# Reading a minibinder's interface with Hcp, one substitution at a time

The target is Hcp, a type VI secretion system tube protein from the TACK group: MSFSVIYAARKTIVKVDQEDLKGVQSIEFTVTRNVIRRSSTGSDEAPAISYGKLEVLGKIKVLSSSPTLDQKLLAEEIEPFQIMVQITTGEGQTVTITFHECVIESKQLEMEANNVAVSVYNFSATKVEITT

The starting design is a 94-residue minibinder: SEIEIIKDGPIYFIDLEDNEENATLKAMAFLKKDEDGNLILIIFIAIPYIDKDGEEISKNYIYPIPNIEDEDEAIEKIKEIVEIGEKEFEEIVN

Here is the predicted structure of the unmutated complex.
Amino acid sequence: MSFSVIYAARKTIVKVDQEDLKGVQSIEFTVTRNVIRRSSTGSDEAPAISYGKLEVLGKIKVLSSSPTLDQKLLAEEIEPFQIMVQITTGEGQTVTITFHECVIESKQLEMEANNVAVSVYNFSATKVEITT
Amino acid sequence: SEIEIIKDGPIYFIDLEDNEENATLKAMAFLKKDEDGNLILIIFIAIPYIDKDGEEISKNYIYPIPNIEDEDEAIEKIKEIVEIGEKEFEEIVN
Repeated sequence: MSFSVIYAARKTIVKVDQEDLKGVQSIEFTVTRNVIRRSSTGSDEAPAISYGKLEVLGKIKVLSSSPTLDQKLLAEEIEPFQIMVQITTGEGQTVTITFHECVIESKQLEMEANNVAVSVYNFSATKVEITT
Repeated sequence: SEIEIIKDGPIYFIDLEDNEENATLKAMAFLKKDEDGNLILIIFIAIPYIDKDGEEISKNYIYPIPNIEDEDEAIEKIKEIVEIGEKEFEEIVN
């Protein structure tokens, strides 16, 4: 089971370890709960069902590139970090989505319309929290 | 549409059947306590689709609903908001 969404930068603020991330074009994320089914071959036994881990994956599109995210990607020691996304609703309330223990998994270069280059940073997280 | 709601900790996963070739209706909700101990339900509606220029975009809604009394009310509110999302989805695909 999964939830997926794309937030355009015009309506969001993206922070990495409490620092505003510059040049963000969009942030996308997917939250997935995996289910593992284990069947018994015994006729009198019920099937065993277990939940896999919660999977949180995302993409940040940045105009040209992000020195901050490049540093995270290229670090010799992986140190998990926090991504915070702040969204203001149509009624002026702020909703904050916090991704915990993030790691940058990869980076790709993309050409957008009008030949503008963007970098796509793929990240994983172990937990997502929502606050108001 | 028939919907299935599965709770996993504070997260409600909402299984929806509203899928078209270039658009999908997605929903998720969180139930949490505020500082006063009252329950707040935050419902996310997302309609990811491919626009006429071939770009992936999403029409998004967030519904913070305070003063939820119990899980039964949370589920009823989710169903209400999903119906709004289904109307928005139909406008995009039609």

The site lies almost entirely on the target's β-strands. It takes in the N-terminal stretch from Met1 to Tyr7, a patch around Val31, Arg33 and Leu54, and a largely nonpolar surface that includes Val95, Ile97 and Ile130. The binder meets it mainly with strands of its own.

All structures and binding outcomes here are computed, not measured. Each variant makes one substitution in the best design so far, the incumbent, and is compared with it.

## 1. S58I

Binder Ser58, in strand 5, rests against target Ile6. Is S58I predicted to make a stronger binder or a weaker one? A much weaker one. The isoleucine still touches target Ile6, a reasonable nonpolar pairing, so the contacts do not explain the loss.

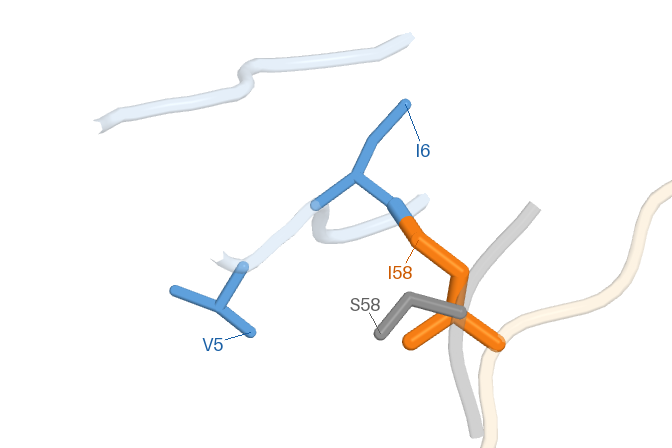
S58I with target Val5 and Ile6, showing the old side chain in gray, the new one in orange and target residues in blue. The close-ups each come from a single predicted structure, whose polar contacts are dashed; the text goes by what most predictions agree on, which may be fewer bonds.

## 2. I6R

The binder's own Ile6, in strand 1, touches target Met1. Would I6R impair recognition? Yes, predicted binding falls. Arginine keeps the Met1 contact, and binder Ile11 gains one with target Leu54. The cost may lie in losing isoleucine's β-branched shape, which suits a strand.

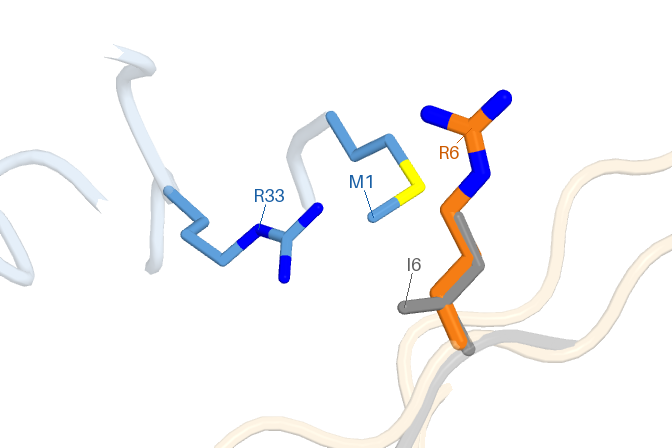
I6R with target Met1 and Arg33.

## 3. F13Y

Binder Phe13, in strand 2, sits among target Met1, Val31, Arg33 and Leu54. Does F13Y improve the binder? It appears not: predicted binding is far worse, and no reliable bound arrangement emerges. The added hydroxyl may be hard to accommodate in a patch that fits a plain phenyl ring.

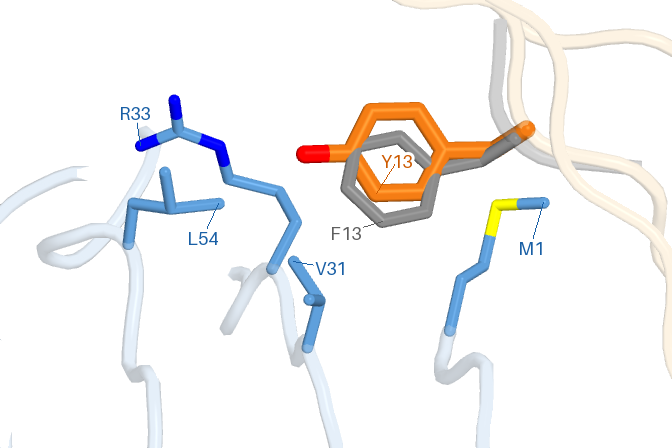
F13Y overlaid on the incumbent's pose, with target Met1, Val31, Arg33 and Leu54.

## 4. F30Y

Binder Phe30, in strand 3, lies against target Ile130. Would F30Y leave binding unaffected? No, binding is predicted to rise, and this variant becomes the incumbent.

Tyr30 keeps the Ile130 contact and also reaches target Glu129. Tyrosine plausibly suits this boundary, offering a ring to the nonpolar neighbor and a polar tip near the charged one, though no specific hydrogen bond is evident.

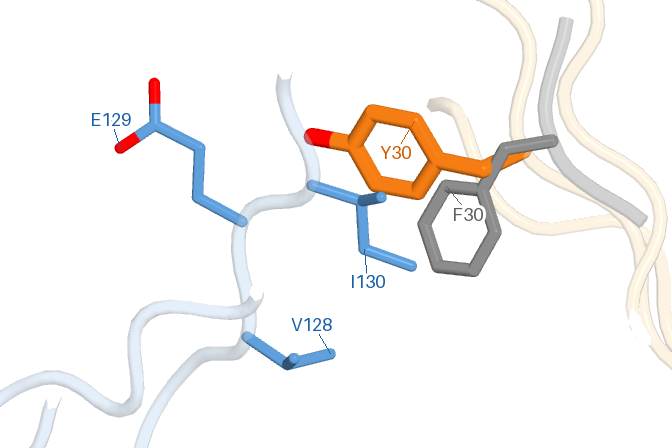
F30Y with target Val128, Glu129 and Ile130.

## 5. F13L

With F30Y carried forward, binder Phe13 touches target Thr32 as well as Met1, Val31, Arg33 and Leu54. Is binding preserved in F13L? No, it is predicted to fall sharply, and the binder's placement becomes uncertain. Leucine is still nonpolar, but probably cannot span this patch as a broad, flat ring does.

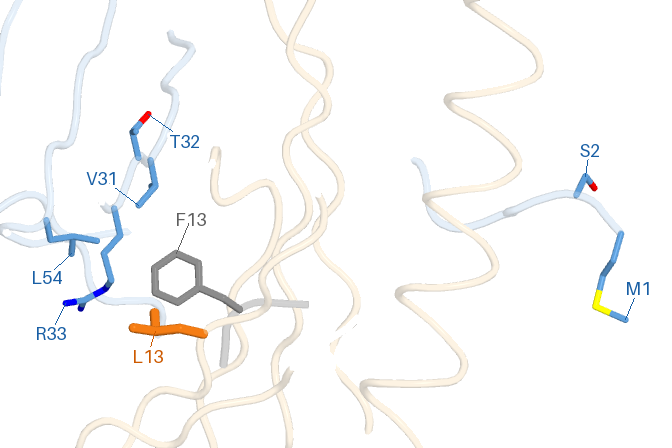
F13L among target Met1, Val31, Thr32, Arg33 and Leu54.

## 6. F44W

Binder Phe44, in strand 4, nestles against target Phe3, Ile97 and Ile130. Does F44W bind more strongly than the incumbent, or more weakly? Far more weakly, by prediction, with no dependable model of the complex. Tryptophan's larger ring system may crowd this hydrophobic cluster.

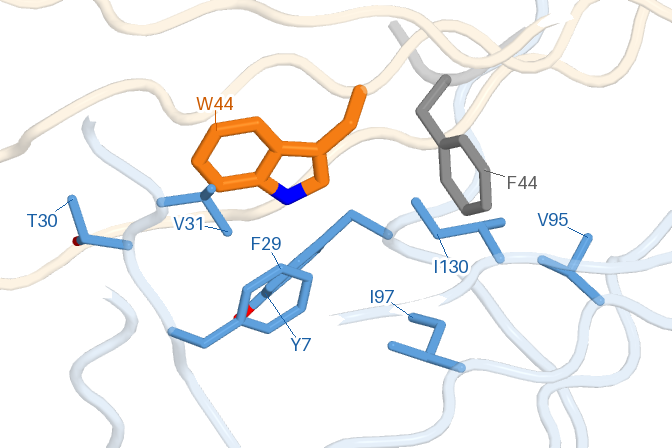
F44W with target Tyr7, Phe29, Val31, Val95, Ile97 and Ile130.

## 7. A27P

Binder Ala27, in strand 3, only grazes target Phe3. Is it true that A27P would impair recognition? Yes, predicted recognition suffers badly, and the binder has no clear seat on the target. Proline lacks a backbone NH and restricts backbone angles, so the likely damage is to the strand itself.

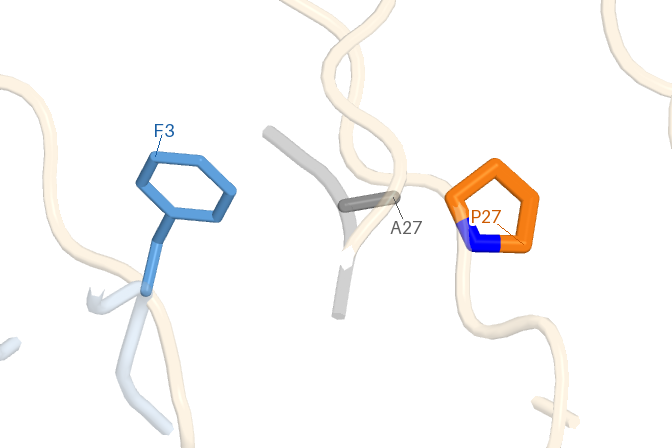
A27P overlaid on the incumbent's pose, beside target Phe3.

## 8. I42M

Binder Ile42, in strand 4, meets target Ile130 and Thr132. Is the design improved by I42M? Apparently not; computed binding worsens greatly, leaving the new contacts uncertain. Methionine is also nonpolar, but its flexible, unbranched chain may support the strand and its packing less well.

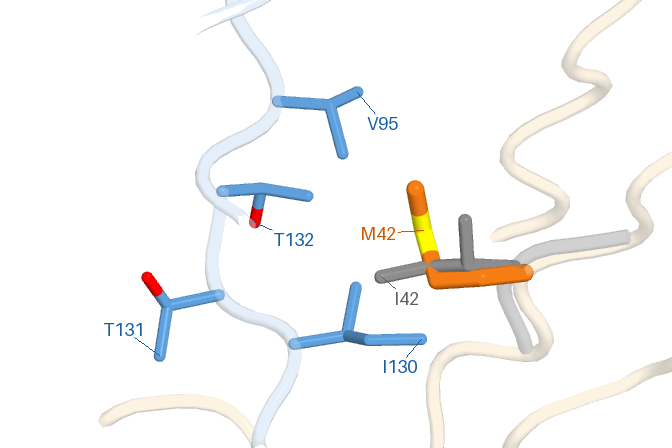
I42M with target Val95, Ile130, Thr131 and Thr132.

## 9. P64Q

Binder Pro64, in strand 5, brushes target Gln93, Val95 and Thr132. Would binding be unaffected by P64Q? No, it is expected to drop steeply, and no convincing complex emerges. With so little direct contact, proline may matter chiefly by holding the local backbone in shape.

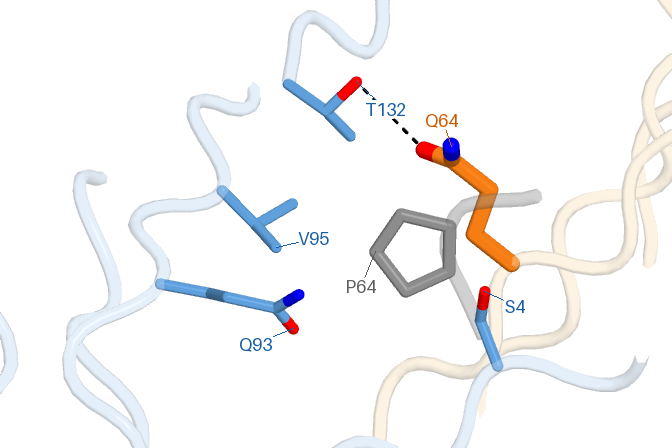
P64Q with target Ser4, Gln93, Val95 and Thr132.

## 10. F44Y

F44Y adds a hydroxyl to the binder ring that meets target Phe3, Ile97 and Ile130. Is binding preserved? No, predicted binding is greatly reduced, with no trustworthy bound structure. Tyrosine and tryptophan both add bulk and a polar group, and this nonpolar cluster may have room for neither.

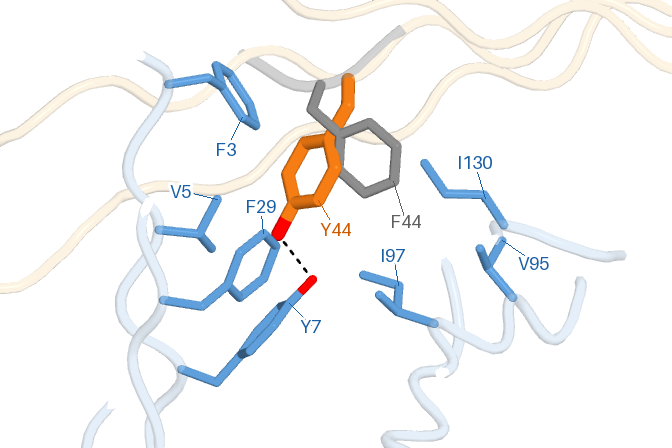
F44Y among target Phe3, Val5, Val95, Ile97 and Ile130.

## 11. I40V

Binder Ile40, in strand 4, makes only glancing contact with target Thr132. Is I40V a stronger binder or a weaker one? Neither: it is predicted to bind about equally, and the incumbent stays. The shorter valine makes no consistent target contact, suggesting that the original touch contributes little.

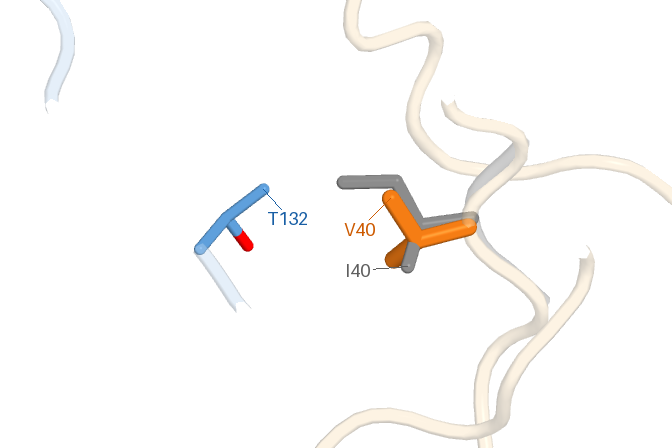
I40V beside target Thr132.

## 12. A27E

A27E puts a charge at binder Ala27, which lightly touches target Phe3. Would recognition suffer? Yes, severely in the prediction, and the binding geometry is left unresolved. Together with A27P, this suggests that strand 3 needs a small, undisruptive residue here, perhaps for the binder's own packing.

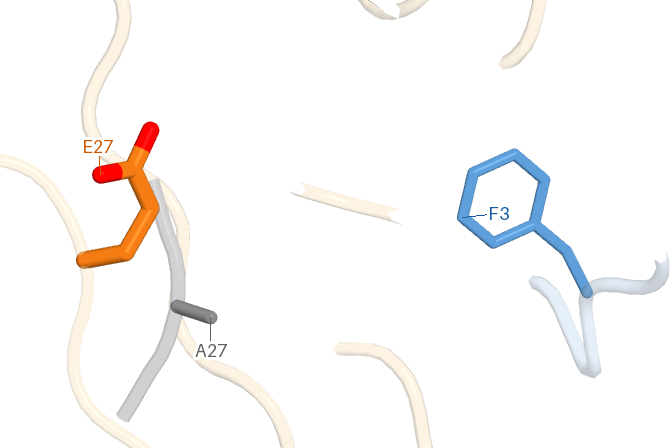
A27E beside target Phe3.

## 13. F13E

The ring of binder Phe13 contacts target Arg33, along with Met1, Val31, Thr32 and Leu54. Does F13E improve the binder? It appears not; modelled binding is far worse, with no settled position on the target. Glutamate could in principle pair with Arg33, but that probably cannot repay the loss of the ring's nonpolar packing.

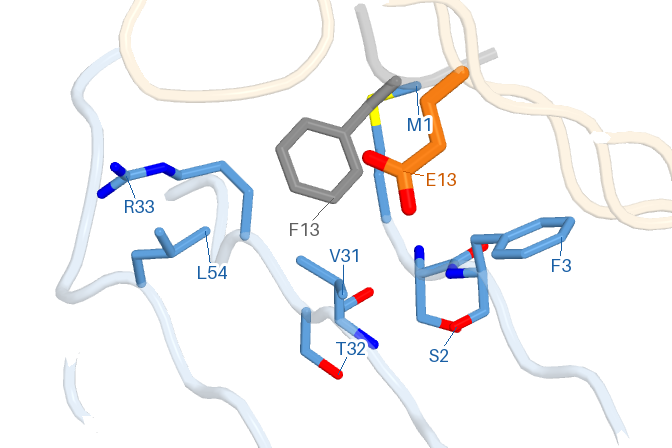
F13E overlaid on the incumbent's pose, with target Met1, Val31, Arg33 and Leu54.

## 14. K32Y

Binder Lys32, in strand 3, leans on target Thr131. Would K32Y leave binding as it is? No, predicted binding drops heavily, and the complex becomes ill-defined. A rigid ring may fit poorly where a flexible, charged chain lies, though the contacts do not establish a cause.

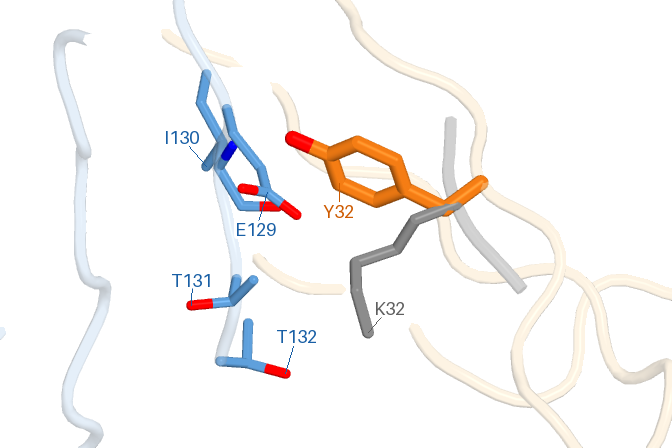
K32Y overlaid on the incumbent's pose, with target Glu129 through Thr132.

## 15. M28P

Binder Met28, in strand 3, bridges target Phe3 and Val31. Does M28P preserve binding? No, computed binding is much reduced, and the binder cannot be placed reliably. Proline probably costs twice, removing a long nonpolar side chain and disturbing the strand's hydrogen bonding.

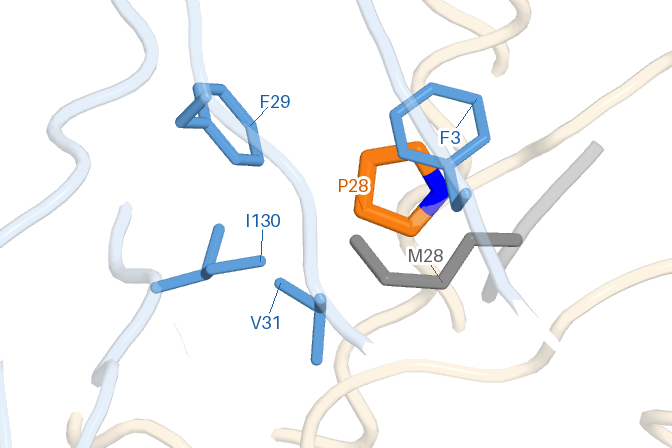
M28P overlaid on the incumbent's pose, with target Phe3, Phe29, Val31 and Ile130.

## 16. P64F

P64F brings an aromatic ring to where binder Pro64 skims target Gln93, Val95 and Thr132. Is the variant stronger or weaker than the incumbent? It is predicted to be far weaker, without a credible bound arrangement. Polar and nonpolar replacements both fare badly, which points again to proline's backbone geometry.

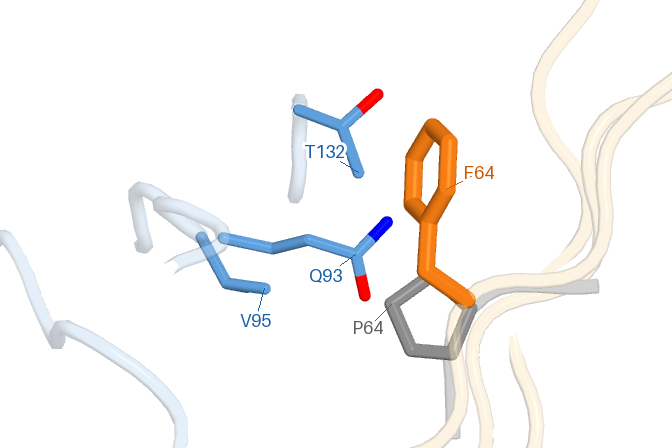
P64F overlaid on the incumbent's pose, with target Gln93, Val95 and Thr132.

## 17. F13I

F13I puts a β-branched side chain where binder Phe13 meets target Met1, Val31, Thr32, Arg33 and Leu54. Would it impair recognition? Yes, the predicted loss is large, and the interface is no longer well defined. With tyrosine, leucine and glutamate also faring poorly, the patch seems to need phenylalanine's combination of size, flatness and nonpolarity.

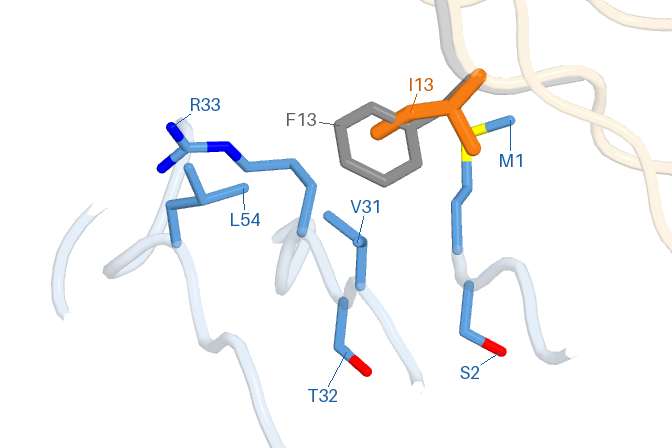
F13I overlaid on the incumbent's pose, with target Met1, Val31, Thr32, Arg33 and Leu54.

## 18. I6L

In the incumbent, binder Ile6 touches target Met1 and Tyr51. Is I6L an improvement? It appears not; predicted binding worsens sharply, and the binder's position is in doubt. Leucine and arginine both lack isoleucine's β-branch, which may matter here, but the contacts do not explain why the more conservative substitution takes the larger toll.

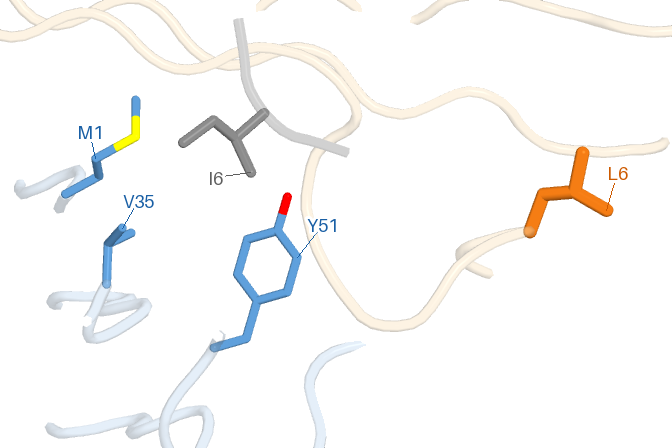
I6L overlaid on the incumbent's pose, with target Met1, Val35 and Tyr51.

## 19. K26S

Binder Lys26, in strand 3, lies against target Phe3. Is it true that K26S would leave binding unaffected? No, binding is predicted to rise, and the variant becomes the incumbent.

Ser26 keeps the Phe3 contact and adds a hydrogen bond to the backbone of target Ser4. Elsewhere, binder Glu4 now touches target Met1, and binder Phe44 reaches target Val95. The short polar side chain may anchor the target's N-terminal strand while letting the two surfaces settle closer.

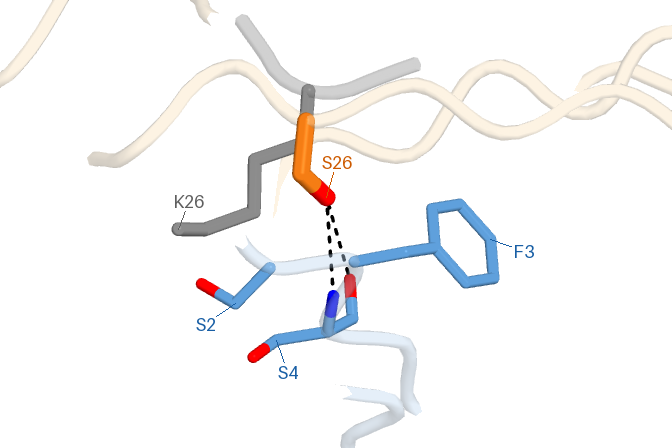
K26S with target Ser2, Phe3 and Ser4.

## What Hcp wants from a binder

The best design carries F30Y and K26S, and is predicted to bind far better than the starting design.

Its sequence is: SEIEIIKDGPIYFIDLEDNEENATLSAMAYLKKDEDGNLILIIFIAIPYIDKDGEEISKNYIYPIPNIEDEDEAIEKIKEIVEIGEKEFEEIVN

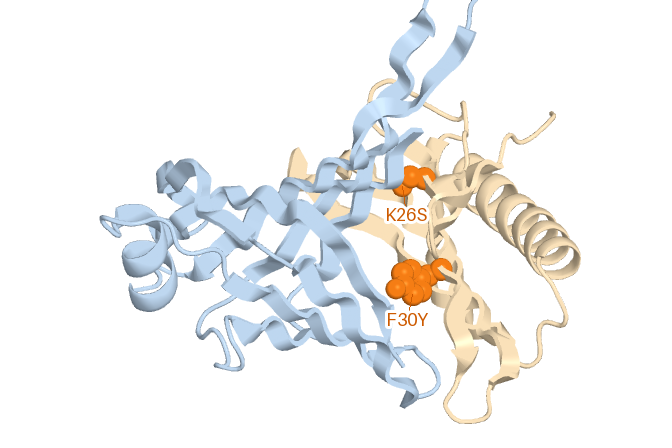
The final complex, with the target in pale blue, the binder in pale orange and the side chains changed by F30Y and K26S as orange spheres.

The predictions favor a closely fitted nonpolar face built on intact strands. Two binder phenylalanines appear central: Phe13 against target Met1, Val31, Thr32, Arg33 and Leu54, and Phe44 against target Phe3, Val95, Ile97 and Ile130. Around them, the binder does best with β-branched Ile6 and Ile42, and with Met28 spanning target Phe3 and Val31.

Polar groups are favored in particular places: a small hydrogen-bonding serine at binder position 26, by the backbone of target Ser4, and a tyrosine at position 30, beside target Glu129. In the model, binder Asp8 also forms a salt bridge with target Arg33, binder Asn60 hydrogen-bonds to the backbone of target Ile6, and binder Ile62 covers target Ile87, Thr89 and Val95, although no variant tests these positions.

The predictions argue against adding bulk or polarity at binder positions 13 and 44, trading the Phe13 ring for an aliphatic chain, or putting proline at positions 27 or 28. They also favor keeping the binder's Ala27, Lys32 and Pro64, whose modest contact with the target does not make them free to change.